# Reading a minibinder interface on a sigma-70 factor

How can a small helical protein cover a hydrophobic patch whose borders carry charges and exposed backbone? Burying nonpolar surface is favorable, but polar groups stripped of water need new partners, and every side chain must fit the available space. This is the problem posed by a site on a sigma-70 family RNA polymerase sigma factor from Actinomycetes.

Target sequence: MSDTEPGAAADPATRVFMDNRELLFSIVYNMLGSVADTDDVLQETWLGWASRYRQPDTEPIENPRGYLVRIGVNQALARQAAVRRRRETYVGPWLPEPLATGDDTADRGAGSELVSMALLVVLESLSPLERAVFVLHDVFGYSYAEIAGTLARRPATIRQLGHRAREHVQARPPGSVRTRTFSGT

Starting binder sequence: PSKEERRNRRFSLKNNELSEIFLEAWYSGGDISELEKEYEKALKELIEIDPEKKQAIKQYKVLYELVFER

Co-folded model of the target and the binder:
């Protein structure tokens, strides 16, 4: 196999990545809550994917989407400590960065609704690992076995994290009780 | 604006409506049964606008379960 790239403008590695970019963005944004950090992770995911694709004697990847999700999720986890530290300087409850809506050529916040602002608020109650498990399982439908492979952990550990994540979400922040008067419409 | 652009705008506005109803219910300490009815109606409308946005629709179904079903 030649190490030289094809002369085409878009090679197969690029096409595969671009076909999955929207999904990757949605997963990672749900983990990080920041467009800038999500874009950085997608760039790092691309670099890891392109590097794997260019290795000599590369076997075909049977599940390119799953492979890309694995890279992106692990890069997002590596960043979550830094993202959390930046949020800790904020005095009030942290709110996720809204997707931009003022760009005439980008309607990511207006047209592609793979990301919910409300969901990001809910996810703030979870630790980084709980958040990753909840997002992958409850939101994107991955099995706990698949998540265990993605995160390189035992399936039992992932199931426990998933159950704890759901418990933490449903406990709600202090002062949230179902019997209080609804304020406004 | 194209038909697709109008559909995406309608979807985005309904998406915002759902998020607002959810957040009001999420932080409420009182009876949220009217918010649940409003959410159900808005979610049905969201699906009618563009049923192909399956991941977004699933997120709002997950949110429904978290706030209204315990």

All structures and binding effects here are computed predictions, not experimental measurements.

The 70-residue binder faces the target mainly with helices 1 and 3. Each design makes one edit to the working design, the best so far, and is compared with it.

## F22A

Replacing Phe22 in binder helix 1 with alanine gives a design that ranks higher. The phenyl ring lies against target Ala118 and Val122, whereas alanine only grazes Ala118.

The binder also shifts. Its Val62 reaches target Phe134, Leu63 reaches target Val122, and Glu65 gains a backbone hydrogen bond with target Gln170, while binder Gln55 and Gln59 lose some packing. Removing the ring may let helix 3 settle more favorably. F22A enters the working design.

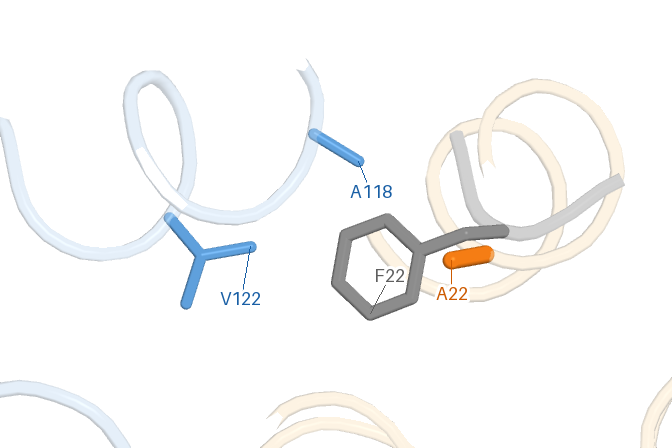
F22A beside target Ala118 and Val122, with the old side chain in gray, the new one in orange and target residues in blue. These views use one predicted model apiece and draw its polar contacts as dashes; only those that persist from model to model count as bonds in the text.

## Q59I

In binder helix 3, Q59I is predicted to strengthen binding. Glutamine hydrogen-bonds to the backbone of target Leu114 and Ser116 and rests against Leu119 and Val139. Isoleucine gives up those bonds and sits against Leu114 and Val139. Binder Gln55 regains its contact with target Leu114, although binder Leu63 leaves target Val122.

An amide pays to shed its water, so a nonpolar side chain may be the better bargain among these aliphatic neighbors. The edit is kept.

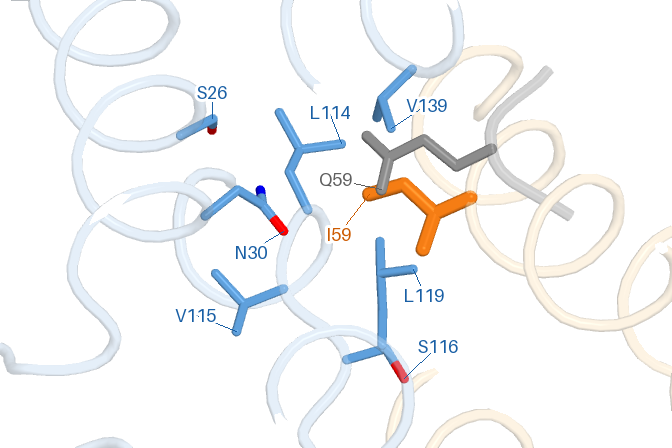
Q59I among target Leu114, Ser116, Leu119 and Val139.

## V67E

With glutamate replacing Val67 in binder helix 3, the design ranks far worse. Valine makes only marginal contact with target Val122, and glutamate merely brushes target Arg178. The binder moves, losing the hydrogen bond from its Ser19 to target Ser116 and the contact between its Leu66 and target Val122. A charge beside this nonpolar surface probably disturbs the wider fit. Val67 stays.

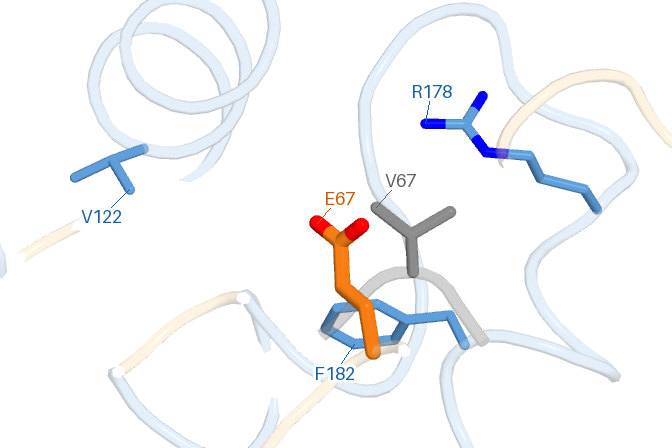
V67E with target Val122, Arg178 and Phe182.

## W26D

Predicted binding is much weaker after W26D in binder helix 1. Tryptophan spreads across target Val122, Val169 and Arg172, while aspartate offers only a salt bridge to Arg172. The ion pair, which must compete with water, apparently cannot replace the broad surface buried by the indole ring. The working design keeps Trp26.

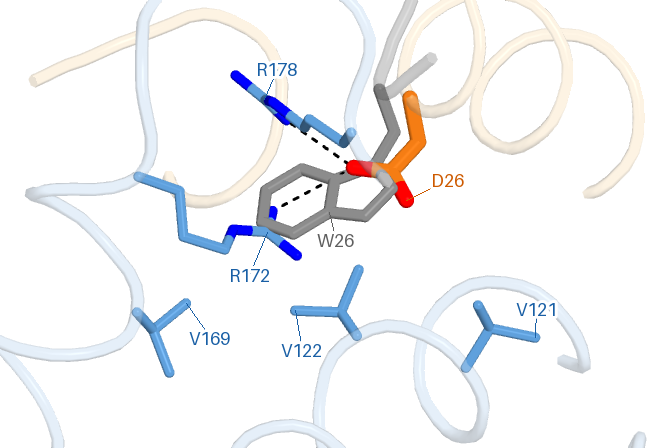
W26D facing target Val122, Val169 and Arg172.

## G29P

G29P, in the loop after binder helix 1, leaves the ranking about the same. Glycine skims target Gly175, and proline lightly meets both Pro174 and Gly175. Proline restricts a backbone much more than glycine does, but neither residue engages the target closely, which may explain the indifference. The edit is not carried forward.

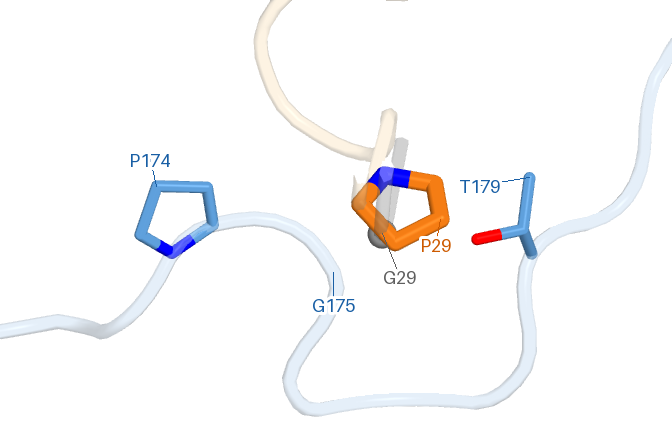
G29P near target Pro174, Gly175 and Thr179.

## S19D

The predicted effect of S19D, in binder helix 1, is positive. Serine hydrogen-bonds to target Ser116. Aspartate preserves that bond, adds one to the backbone of target Met117, and fits against Ala118.

These target residues lie where a helix begins. Backbone NH groups in a first helical turn lack partners within the helix, so a short carboxylate is well suited to cap them, a plausible reason for the gain. Asp19 joins Ala22 and Ile59 in the working design.

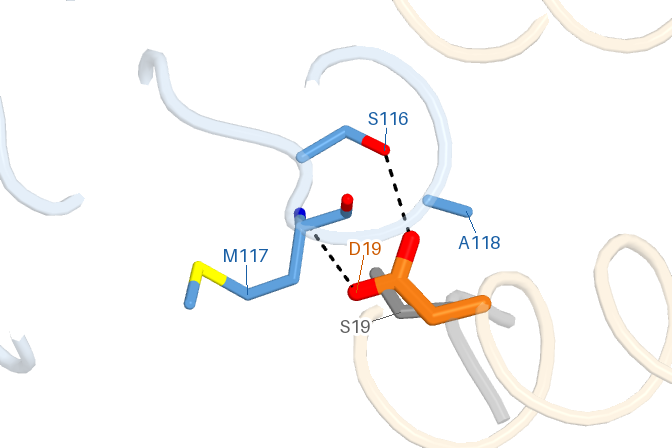
S19D beside target Ser116, Met117 and Ala118.

## Y27V

Exchanging Tyr27 for valine at the end of binder helix 1 has a roughly neutral predicted effect. Tyrosine has glancing contacts with target Val121, Arg172, Ser176 and Arg178; valine just reaches Val177. The large ring seems to contribute little despite its many neighbors. With no clear gain, Tyr27 remains.

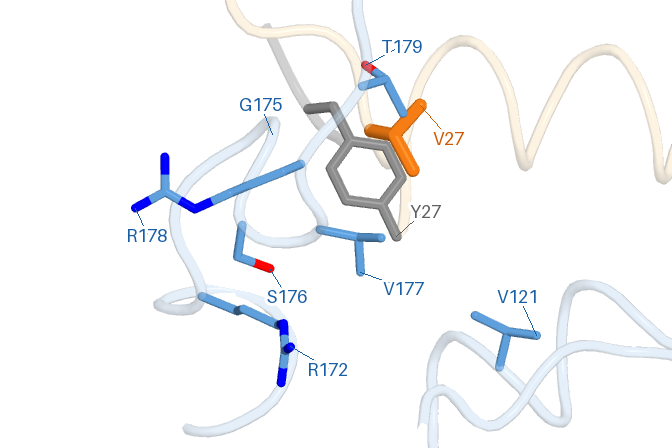
Y27V with target Val121, Arg172, Ser176, Val177 and Arg178.

## Y27F

The Y27F design ranks about level with the working design. Without the hydroxyl, the binder's ring trades its light contacts for firmer packing against target Val121. Together with the valine result, this suggests that neither the hydroxyl nor the ring is decisive here. The edit is set aside.

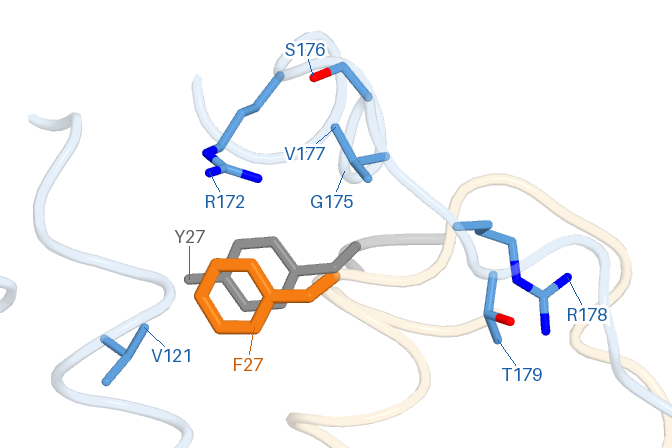
Y27F with target Val121, Arg172, Ser176 and Arg178.

## V62Y

V62Y, in binder helix 3, is predicted to weaken binding greatly. Valine nestles against target Phe134 and Val139, and tyrosine contacts both as well as Asp138.

The apparent cost lies elsewhere. Binder Trp26 loses target Val169, binder Gln55 loses target Phe140, and the salt bridge from binder Glu65 to target Arg166 breaks, although binder Tyr27 gains packing with target Val121. The bulky ring may wedge other parts of the interface apart. Val62 is retained.

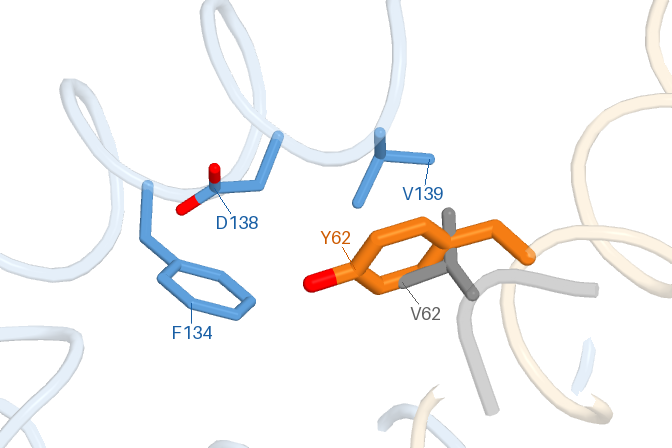
V62Y against target Phe134, Asp138 and Val139.

## V67D

Placing aspartate at binder position 67 has a strongly negative predicted effect. The original valine lies at the fringe of target Val122, but the variant cannot be placed reliably on the target, so its contacts offer no explanation. Since glutamate also ranks far lower, negative charge seems poorly tolerated here. The working design is unchanged.

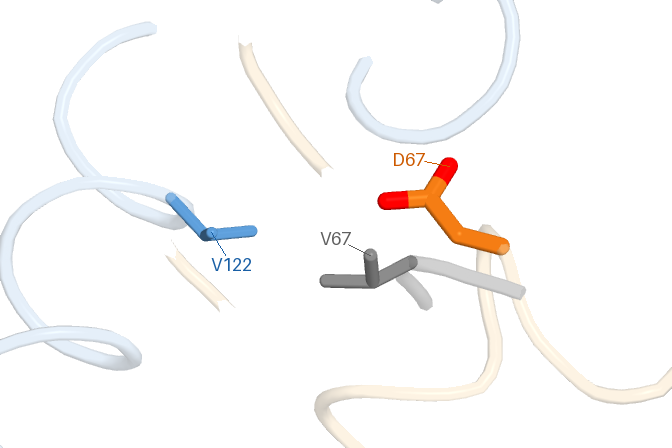
V67D near target Val122, with the variant overlaid on the working design's pose.

## S28H

Predicted binding is essentially unchanged by S28H, in the loop after binder helix 1. Serine has no consistent target partner, and histidine only brushes target Arg180. A backbone hydrogen bond also appears between binder Glu69 and target Gln170, without evident benefit. Position 28 is probably too peripheral for this swap to matter, and serine stays.

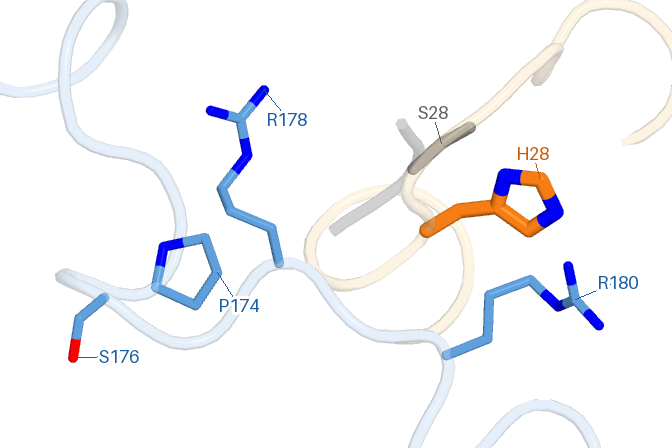
S28H near target Pro174, Ser176, Arg178 and Arg180.

## D19I

The design carrying D19I in binder helix 1 ranks far lower. Isoleucine contacts target Leu114 and Ala118 but cannot reproduce aspartate's hydrogen bonds to Ser116 and the Met117 backbone. Binder Lys53 also loses its salt bridge to target Glu113.

New packing of binder Tyr27 with target Val121, and of binder Ile59 with target Leu119, does not compensate. Serine, aspartate and isoleucine together suggest that position 19 rewards satisfying the target's polar groups. Asp19 is kept.

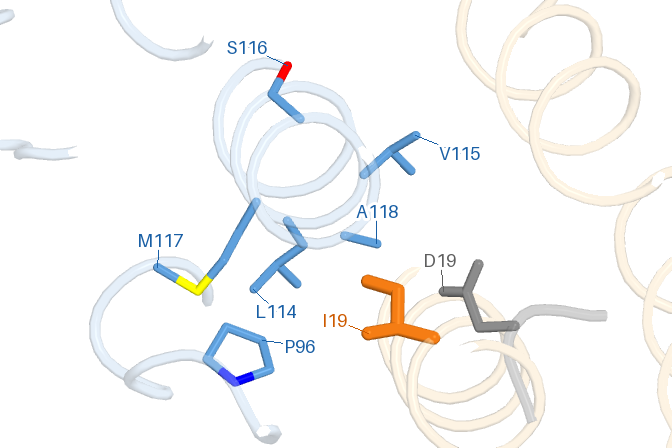
D19I among target Leu114, Ser116, Met117 and Ala118.

## Y60T

Predicted binding is weaker with Y60T in binder helix 3. Tyrosine covers target Ser116, whereas threonine makes no lasting target contact. Binder Trp26 loses target Val169 while gaining a backbone-to-backbone hydrogen bond with target Gly175, and binder Tyr27 settles against target Val121. The lost coverage may explain the decline, as may threonine's modest preference for helices. Tyr60 stays.

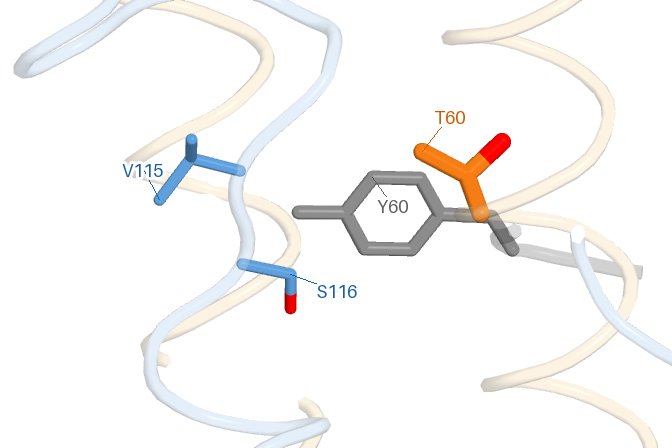
Y60T beside target Val115 and Ser116.

## N8S

N8S, early in binder helix 1, makes little difference to the ranking. Asparagine makes faint contact with target Glu113, and serine forms a hydrogen bond to it. At the edge of an interface, such a bond may simply replace an equally good one to water. The edit is not adopted.

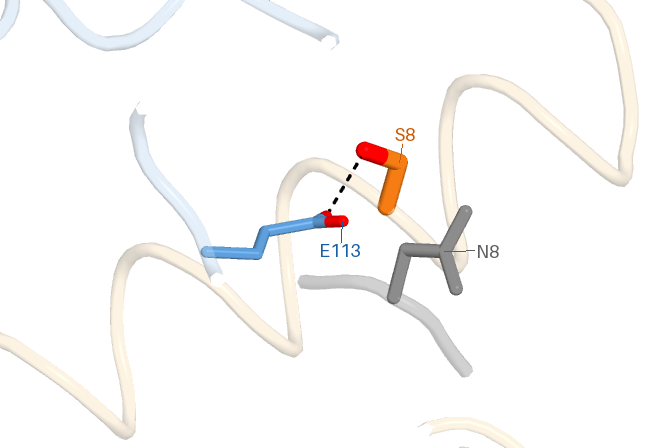
N8S next to target Glu113.

## I59L

The predicted effect of I59L in binder helix 3 is about neutral. Leucine retains isoleucine's contacts with target Leu114 and Val139 and adds Ser116 and Leu119. Binder Trp26 and Tyr27 also gain contacts with target Pro173 and Val121, respectively. The two isomers may bury similar amounts of nonpolar surface even though leucine touches more residues. Ile59 remains.

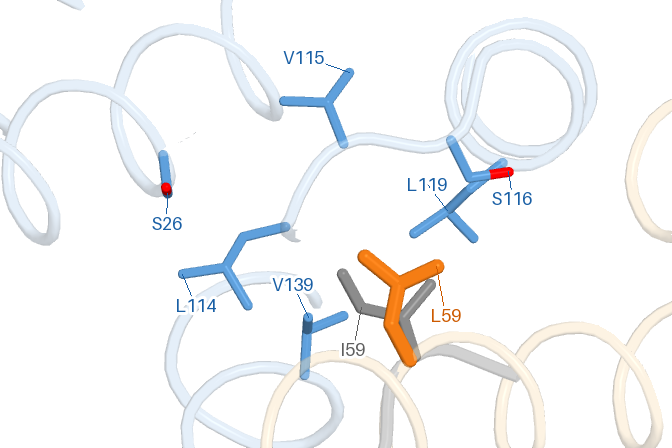
I59L among target Leu114, Ser116, Leu119 and Val139.

## V62M

Methionine in place of binder Val62 gives a design that ranks worse. It keeps the contact with target Phe134 but loses Val139. As tyrosine is also unfavorable, this helix 3 position seems to prefer a compact side chain, with hydrophobicity alone insufficient. The edit is dropped.

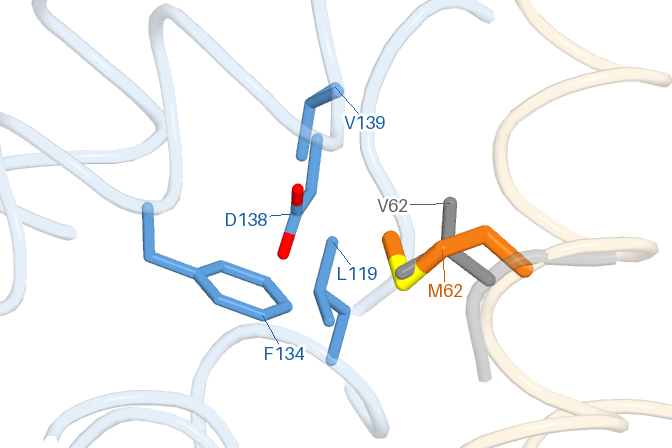
V62M with target Leu119, Phe134, Asp138 and Val139.

## S19D, F22A and Q59I together

The best design of the series combines S19D, F22A and Q59I. It ranks far higher than the starting binder, and its interface is predicted with confidence.

Final binder sequence: PSKEERRNRRFSLKNNELDEIALEAWYSGGDISELEKEYEKALKELIEIDPEKKQAIKIYKVLYELVFER

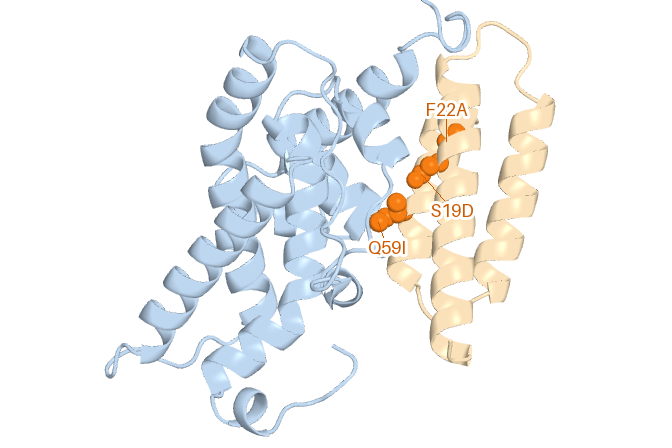
The final complex, with the target in pale blue, the binder in pale orange and the side chains changed by S19D, F22A and Q59I as orange spheres.

## What this target wants from a binder

The predictions favor a closely fitted nonpolar core. On binder helix 1, Leu23 covers target Ala118 and Val121, and the large aromatic Trp26 spans target Val122, Val169 and Arg172. A small residue at binder position 22 appears to help helix 3 seat itself. That helix does best with isoleucine or leucine at 59, compact valine at 62 and tyrosine at 60. Its Leu63 meets target Ala118 and Leu119, and its Leu66 meets target Val122, Phe134, Arg166 and Val169.

Around this core, the predictions favor well-placed polar groups, most clearly binder Asp19 at the start of the target helix. Binder Lys53 and Glu65 pair with target Glu113 and Arg166, respectively, and binder Gln55 bonds to the backbone of target Val139, though no edit tests these residues directly. Binder positions 8, 27, 28 and 29 tolerate the substitutions tried.

The predictions argue against acidic residues at binder position 67, longer or bulkier side chains at 62, a nonpolar replacement for Asp19, and trading the rings at 26 and 60 for short polar side chains.